Designing a minibinder against an HMA domain-containing protein

Target sequence: MGTKTHYLTINGMTCGCCSGRVNRALAANPEVIETMISFESPQGAVVTTDALSTDDVVAIVASTGFDVSA

Starting binder: SSSSDIEVTAYIDENGAGVIVTVGGKGYEVRTNKDIDDVEDVLDKMPAMQMVDEETLKAIKAKFRKEKEAAKKAAAQ

Every structure and outcome here is a computed prediction of the interface, with no experiment behind it.

Round 1. Relative to the starting binder, our first template, is p.Arg31Gly predicted to bind more tightly or more loosely? Result: far more loosely. Arg31, on the binder's third strand, pairs backbone to backbone with target Thr35; with glycine, no reliable complex emerges. Glycine could make the same bond, so its flexibility probably undermines the strand.

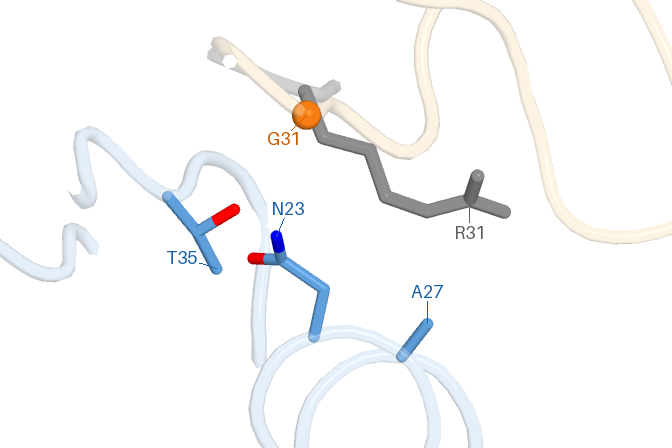
Edit p.Arg31Gly overlaid on the earlier pose near target Asn23, Ala27 and Thr35, with the old side chain gray, the new orange and target residues blue. Dashes in these pictures mark polar contacts in a single prediction; the text follows the consensus of the predictions, so the two can differ.

Round 2. Does p.Tyr28Phe compromise predicted recognition of the target? Result: no, recognition improves, and this becomes the template. Both third-strand rings graze target Ile37 and Ser38, and phenylalanine also reaches Phe39. Binder Ile20 now rests against Phe39, Gly27 pairs with its backbone, and Glu29 leans on target Asn23, though binder Met46 leaves Ile37. Shedding the hydroxyl may let the strand settle better.

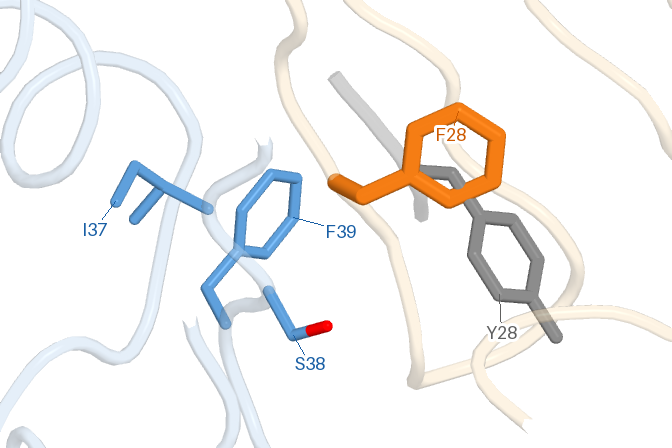
Edit p.Tyr28Phe beside target Ile37, Ser38 and Phe39.

Round 3. Is it true that p.Glu29Gln would leave predicted binding unaffected? Result: yes, essentially, and the template stays. This third-strand residue loses a hydrogen bond to the target's Gly20 backbone but keeps its bond to Ser19, contact with Asn23 and pairing with Ile37. The negative charge appears dispensable.

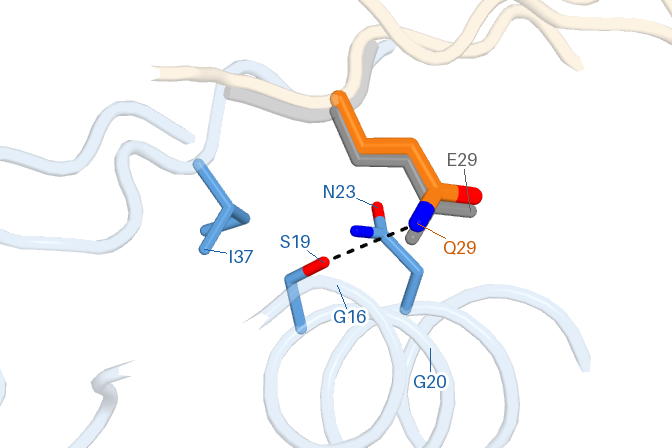
Edit p.Glu29Gln beside target Ser19, Gly20, Asn23 and Ile37.

Round 4. Does p.Gly27Ile + p.Phe28Gln + p.Asn33Phe + p.Gln50Asn hurt predicted binding? Result: yes, badly. In the template, binder Gly27 and Asn33 anchor opposite ends of the strand pairing, at target Phe39 and Ile33, while Phe28 and the first helix's Gln50 touch the target lightly. The variant cannot be placed with confidence, and no single edit can be blamed.

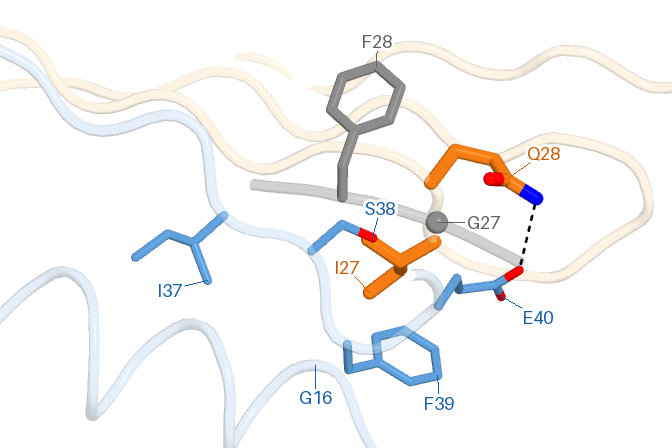
Edits p.Gly27Ile + p.Phe28Gln near target Ile37, Ser38, Phe39 and Glu40.

Round 5. What is the predicted binding consequence of p.Phe28Gln alone? Result: greatly reduced binding. The ring only brushes target Ile37, Ser38 and Phe39, yet replacing it leaves no dependable docking arrangement. It may support the binder's own strand in a way that polar glutamine does less well.

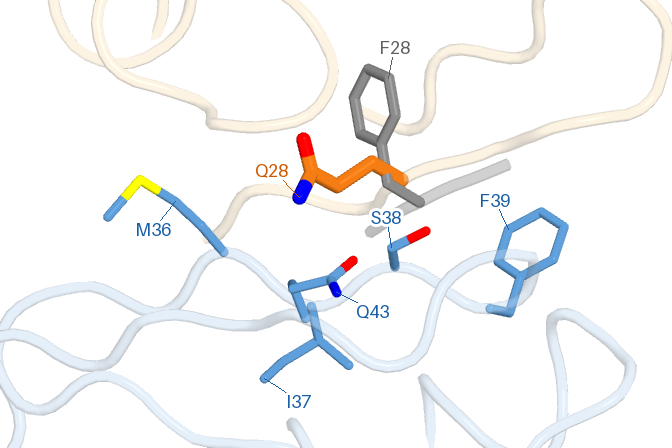
Edit p.Phe28Gln near target Ile37, Ser38 and Phe39.

Round 6. Does predicted binding get worse or better with p.Val30Glu? Result: much worse, most likely. The third strand's Val30 lies against target Met36, and with glutamate the binder's placement becomes uncertain. Burying a charge against that greasy side chain is probably costly.

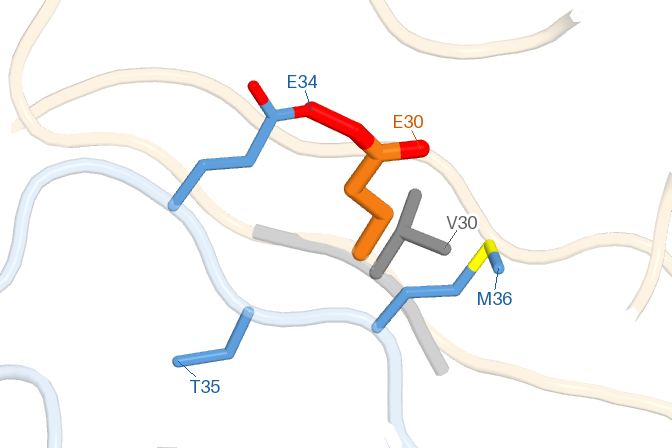
Edit p.Val30Glu near target Glu34, Thr35 and Met36.

Round 7. Is p.Lys26Ser + p.Phe28Arg + p.Arg31Ile + p.Val42Leu a tighter or looser predicted binder than the template? Result: far looser. No trustworthy complex forms. The edits replace the binder's Phe28 ring and the side chains meeting target Glu40 (Lys26), Asn23 and Ala27 (Arg31), and Glu34 and Met36 (Val42). Round 5 makes the ring a suspect, without isolating it here.

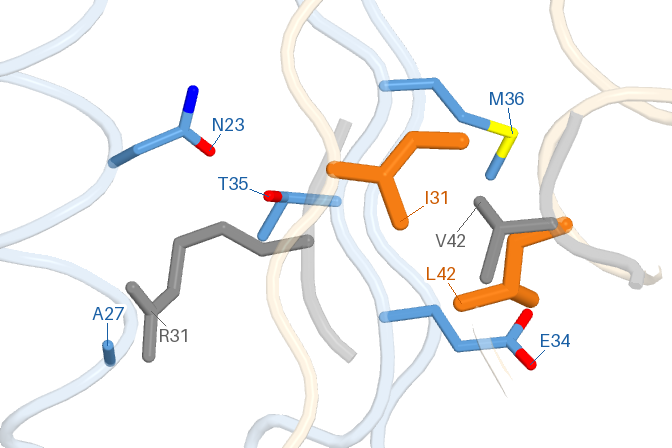
Edits p.Arg31Ile + p.Val42Leu overlaid on the earlier pose near target Asn23, Ala27, Glu34 and Met36.

Round 8. Does p.Val19Ala + p.Val23Tyr + p.Glu29Gln + p.Arg31His compromise predicted recognition? Result: no, it improves, and all four edits enter the template. Binder positions 19 and 23, on the second strand, make no lasting target contact before or after. Gln29 behaves as in round 3, and His31 keeps target Asn23 and Thr35 but releases Ala27. Binder Asn15, Thr22 and Met51 gain contact with target Ala27, Phe39 and Ser38 respectively. The broader footprint may explain the gain, which belongs to the set.

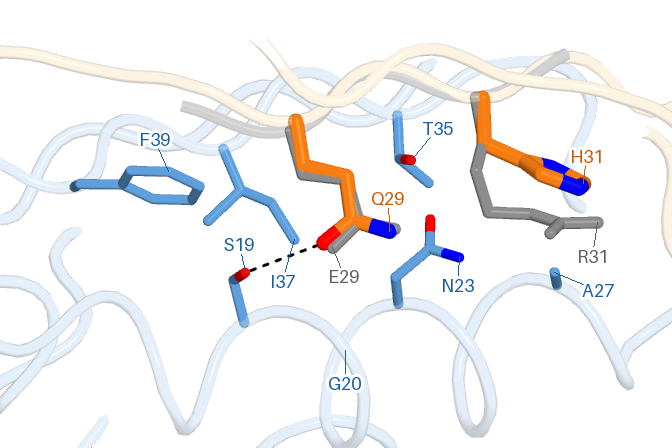
Edits p.Glu29Gln + p.Arg31His beside target Ser19, Asn23, Ala27 and Thr35.

Round 9. Would p.Val21Phe + p.Gln29Asp + p.Lys34Glu + p.Met51Ile leave predicted binding unaffected? Result: no, it would drop. The shorter Asp29 bonds to target Asn23 instead of Ser19, and binder His31 slips off Asn23. Binder positions 21 and 34 lose faint contacts with target Phe39 and Ile33, and loop residue 51 leaves Met36, Ser38 and Gln43. Binder Phe28 presses closer to Ser38, apparently without compensating.

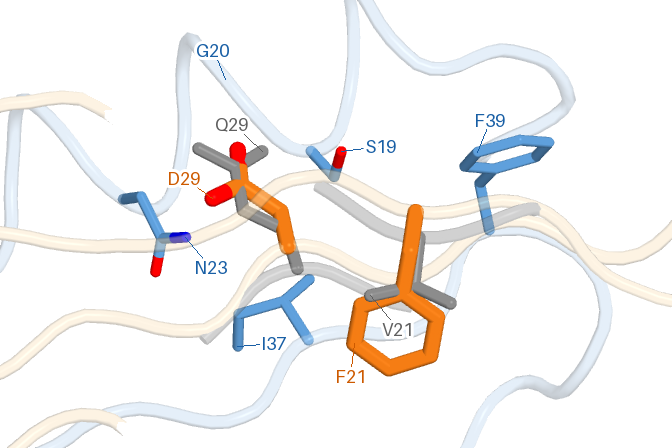
Edits p.Gln29Asp + p.Val21Phe near target Ser19, Asn23 and Phe39.

Round 10. Does p.Asp53Pro hurt predicted binding? Result: yes, it does. Neither residue at this binder loop position holds on to the target, but nearby binder Met49 loses target Tyr7, Met36 and Ala45. Proline restricts the backbone and may shift the end of the first helix.

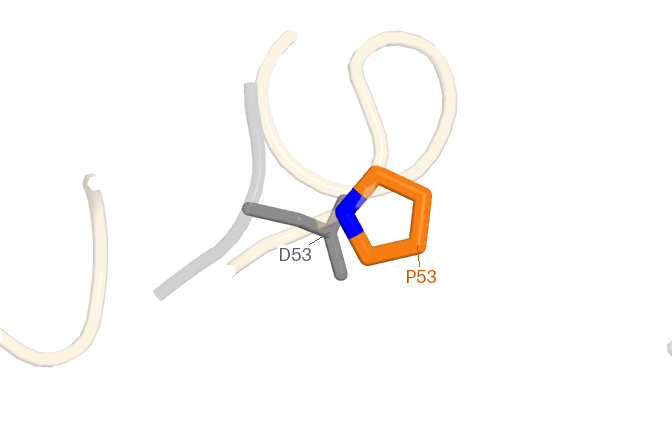
Edit p.Asp53Pro, with no target residue close enough to draw.

Round 11. What does p.Pro47Met + p.Met51Phe + p.Asp53Pro + p.Ala62Lys mean for predicted binding? Result: enhanced binding, and the whole set joins the template. None of the new residues steadily touches the target, and position 51 gives up target Met36, Ser38 and Gln43, so contacts do not explain the gain. Removing proline from the binder's first helix might steady it. Notice that Pro53, harmful alone, is acceptable in this company.

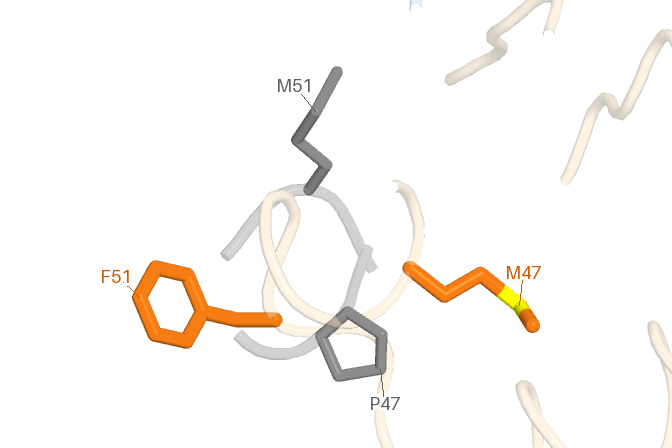
Edits p.Met51Phe + p.Pro47Met, with the old binder overlaid on the new pose and no target residue close enough to draw.

Round 12. Is binding expected to get worse or better with p.Tyr11Leu + p.Ile20Leu + p.Val42His + p.Gln50Trp? Result: much worse. Binder Leu11 loses a slight touch on target Asn23, while Leu20 keeps Phe39. His42 trades target Met36 for hydrogen bonds to Glu34 and the Thr35 backbone. Trp50 loses the bond to target Ser38 but bonds to Gln43 and lies across Met36 and Ser38. New contacts evidently do not guarantee improvement; these larger side chains may crowd the first helix.

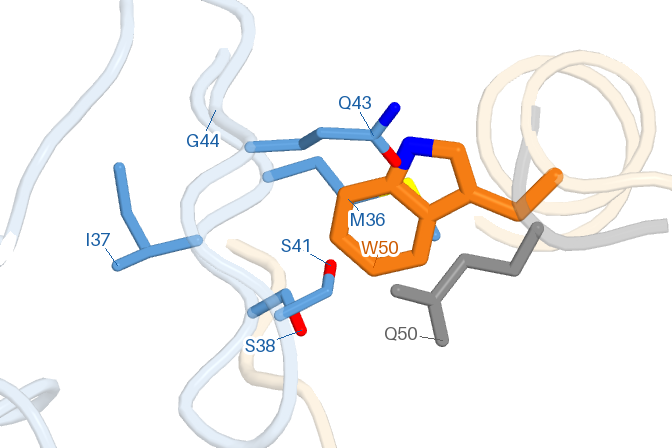
Edit p.Gln50Trp beside target Met36, Ser38 and Gln43.

Round 13. Is p.Lys26His + p.Phe28Ile + p.Gln29Trp + p.Lys45Phe modelled as tighter or looser than the template? Result: far looser. Binder position 26 still skims target Glu40, and Ile28 settles against Met36 and Ser38. Trp29 covers the target helix but forfeits hydrogen bonds to Ser19 and Gly20. Phe45 swaps the salt bridge to target Glu34 for contacts including Met36, which binder Val42 and Met46 lose. Exchanging polar bonds for bulk plausibly spoils the fit.

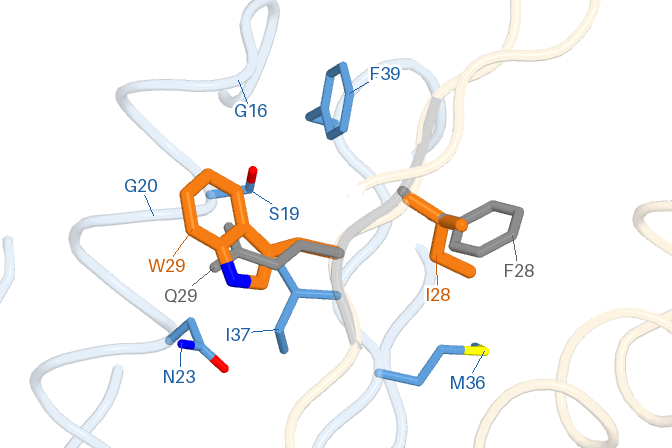
Edits p.Gln29Trp + p.Phe28Ile beside target Ser19, Gly20, Asn23 and Met36.

Round 14. Does p.Gly27Ser + p.Gln29Leu + p.Val30Lys + p.His31Phe compromise predicted recognition? Result: yes, severely. All four sit on the binder strand that runs along target Thr35 to Phe39, and no credible bound arrangement remains. Lys30 puts a charge where valine met target Met36, echoing round 6, though the other edits may contribute.

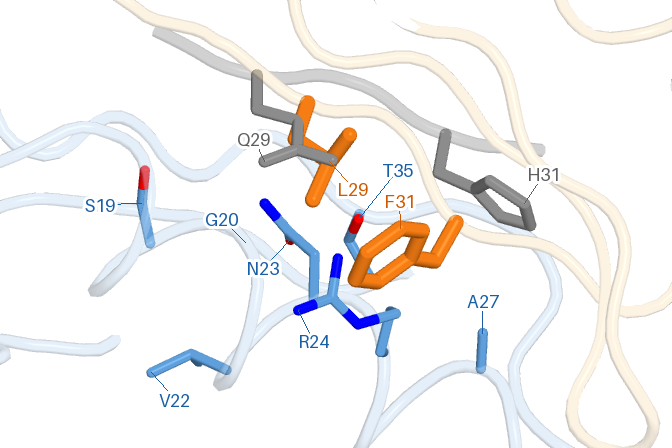
Edits p.Gln29Leu + p.His31Phe near target Ser19, Asn23 and Thr35.

Round 15. Is it true that p.Asn15Gln + p.Ile20Lys + p.Phe28Gln + p.Gln29Leu would leave predicted binding unaffected? Result: no, it would drop. Binder Gln15 keeps target Ala27, but binder positions 20, 22 and 28 all lose target Phe39. Leu29 keeps its backbone pairing but cannot bond to target Ser19 or Gly20 through its side chain. These losses probably outweigh small gains at target Ile33 and Gly44. Unlike in round 5, the binder still docks with Gln28, so context matters.

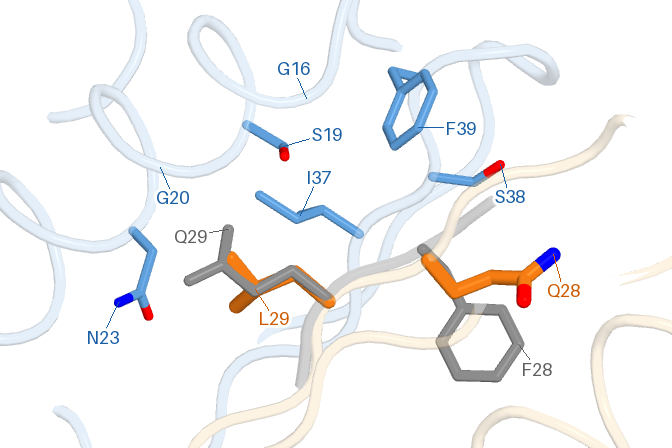
Edits p.Gln29Leu + p.Phe28Gln beside target Ser19, Gly20, Ile37 and Phe39.

Round 16. Does p.Gly25Asn hurt predicted binding? Result: no, it is essentially unchanged, and the template keeps glycine. Either residue in this binder loop only just reaches target Glu40, and both commonly suit turns.

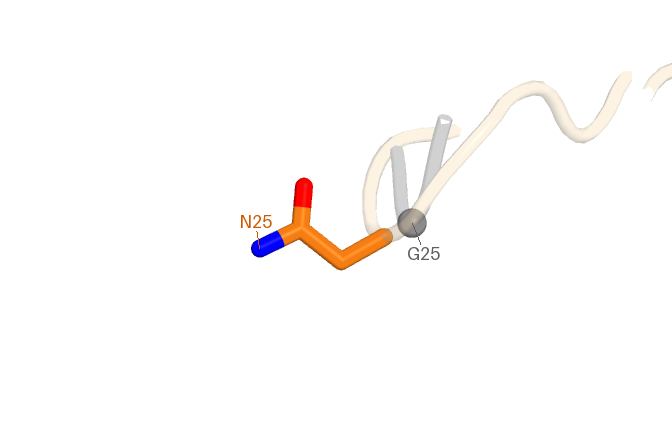
Edit p.Gly25Asn, with no target residue close enough to draw.

Round 17. How would you summarise the predicted effect of p.Asn15Trp + p.Phe28Asn + p.His31Asn + p.Asn33Leu? Result: greatly reduced binding. Binder Trp15 adds target Arg24 to its Ala27 contact, and Asn28 and Asn31 keep their predecessors' partners. Leu33 still pairs with target Ile33 but loses the hydrogen bond to the Val32 backbone. That bond and the missing Phe28 ring may both matter, though the contacts hardly account for so large a drop.

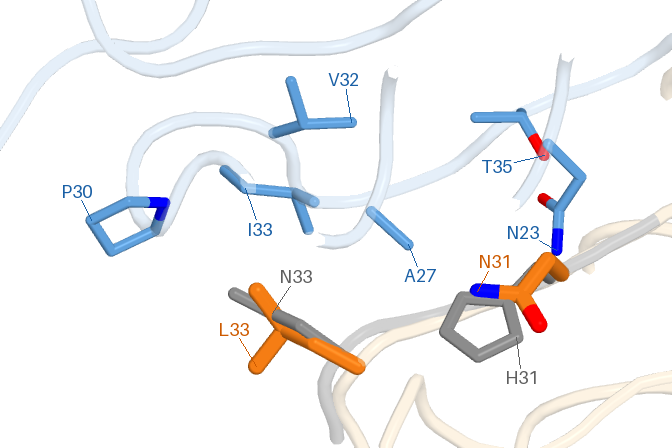
Edits p.His31Asn + p.Asn33Leu beside target Asn23, Val32, Ile33 and Thr35.

Round 18. Does predicted binding get worse or better with p.Val42Leu? Result: worse, most likely. Leucine meets target Glu34 and Met36 just as valine does, but binder Met49, further along the first helix, loses target Ala45. The longer side chain may nudge that helix outward.

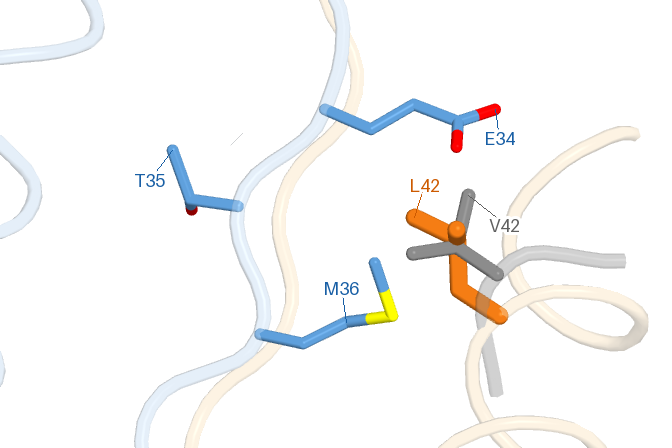
Edit p.Val42Leu beside target Glu34, Thr35 and Met36.

The best design is the template from round 11, combining the edits of rounds 2, 8 and 11. It has a confidently modelled interface and is predicted to bind far better than the starting binder.

Final binder: SSSSDIEVTAYIDENGAGAIVTYGGKGFQVHTNKDIDDVEDVLDKMMAMQFVPEETLKAIKKKFRKEKEAAKKAAAQ

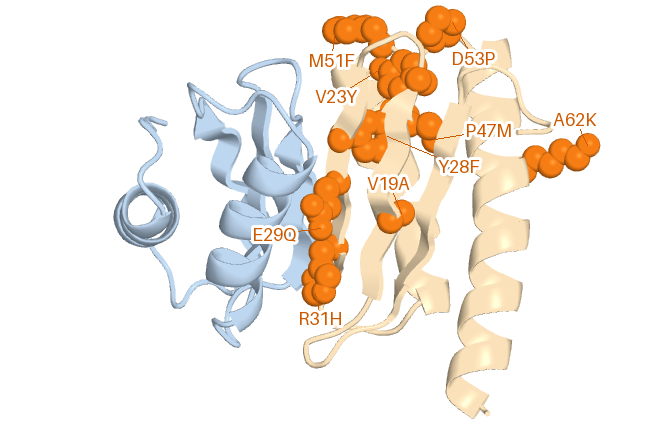
The final complex, with the target pale blue, the binder pale orange and side chains that differ from the start as orange spheres.

What does this target want? The predictions favor a binder strand that pairs with the target's backbone, through binder Gly27, Gln29, His31 and Asn33 to target Phe39, Ile37, Thr35 and Ile33. Along it, they favor phenylalanine at 28, glutamine or glutamate at 29 to reach target Ser19, valine at 30, histidine or arginine at 31, and asparagine at 33 to bond with the target's Val32 backbone.

Around that strand, the favored design meets target Met36 with nonpolar Val30, Val42 and Met46, and target Phe39 with Ile20 and Thr22. Its first helix adds a salt bridge from Lys45 to target Glu34, a hydrogen bond from Gln50 to target Ser38, and Met49 against target Tyr7, Gln43 and Ala45. The predictions argue against glycine at binder position 31, charge at 30, polar replacements at 28 and extra bulk at 42. More tentatively, since those edits came in groups, they discourage trading polar bonds for large hydrophobic side chains.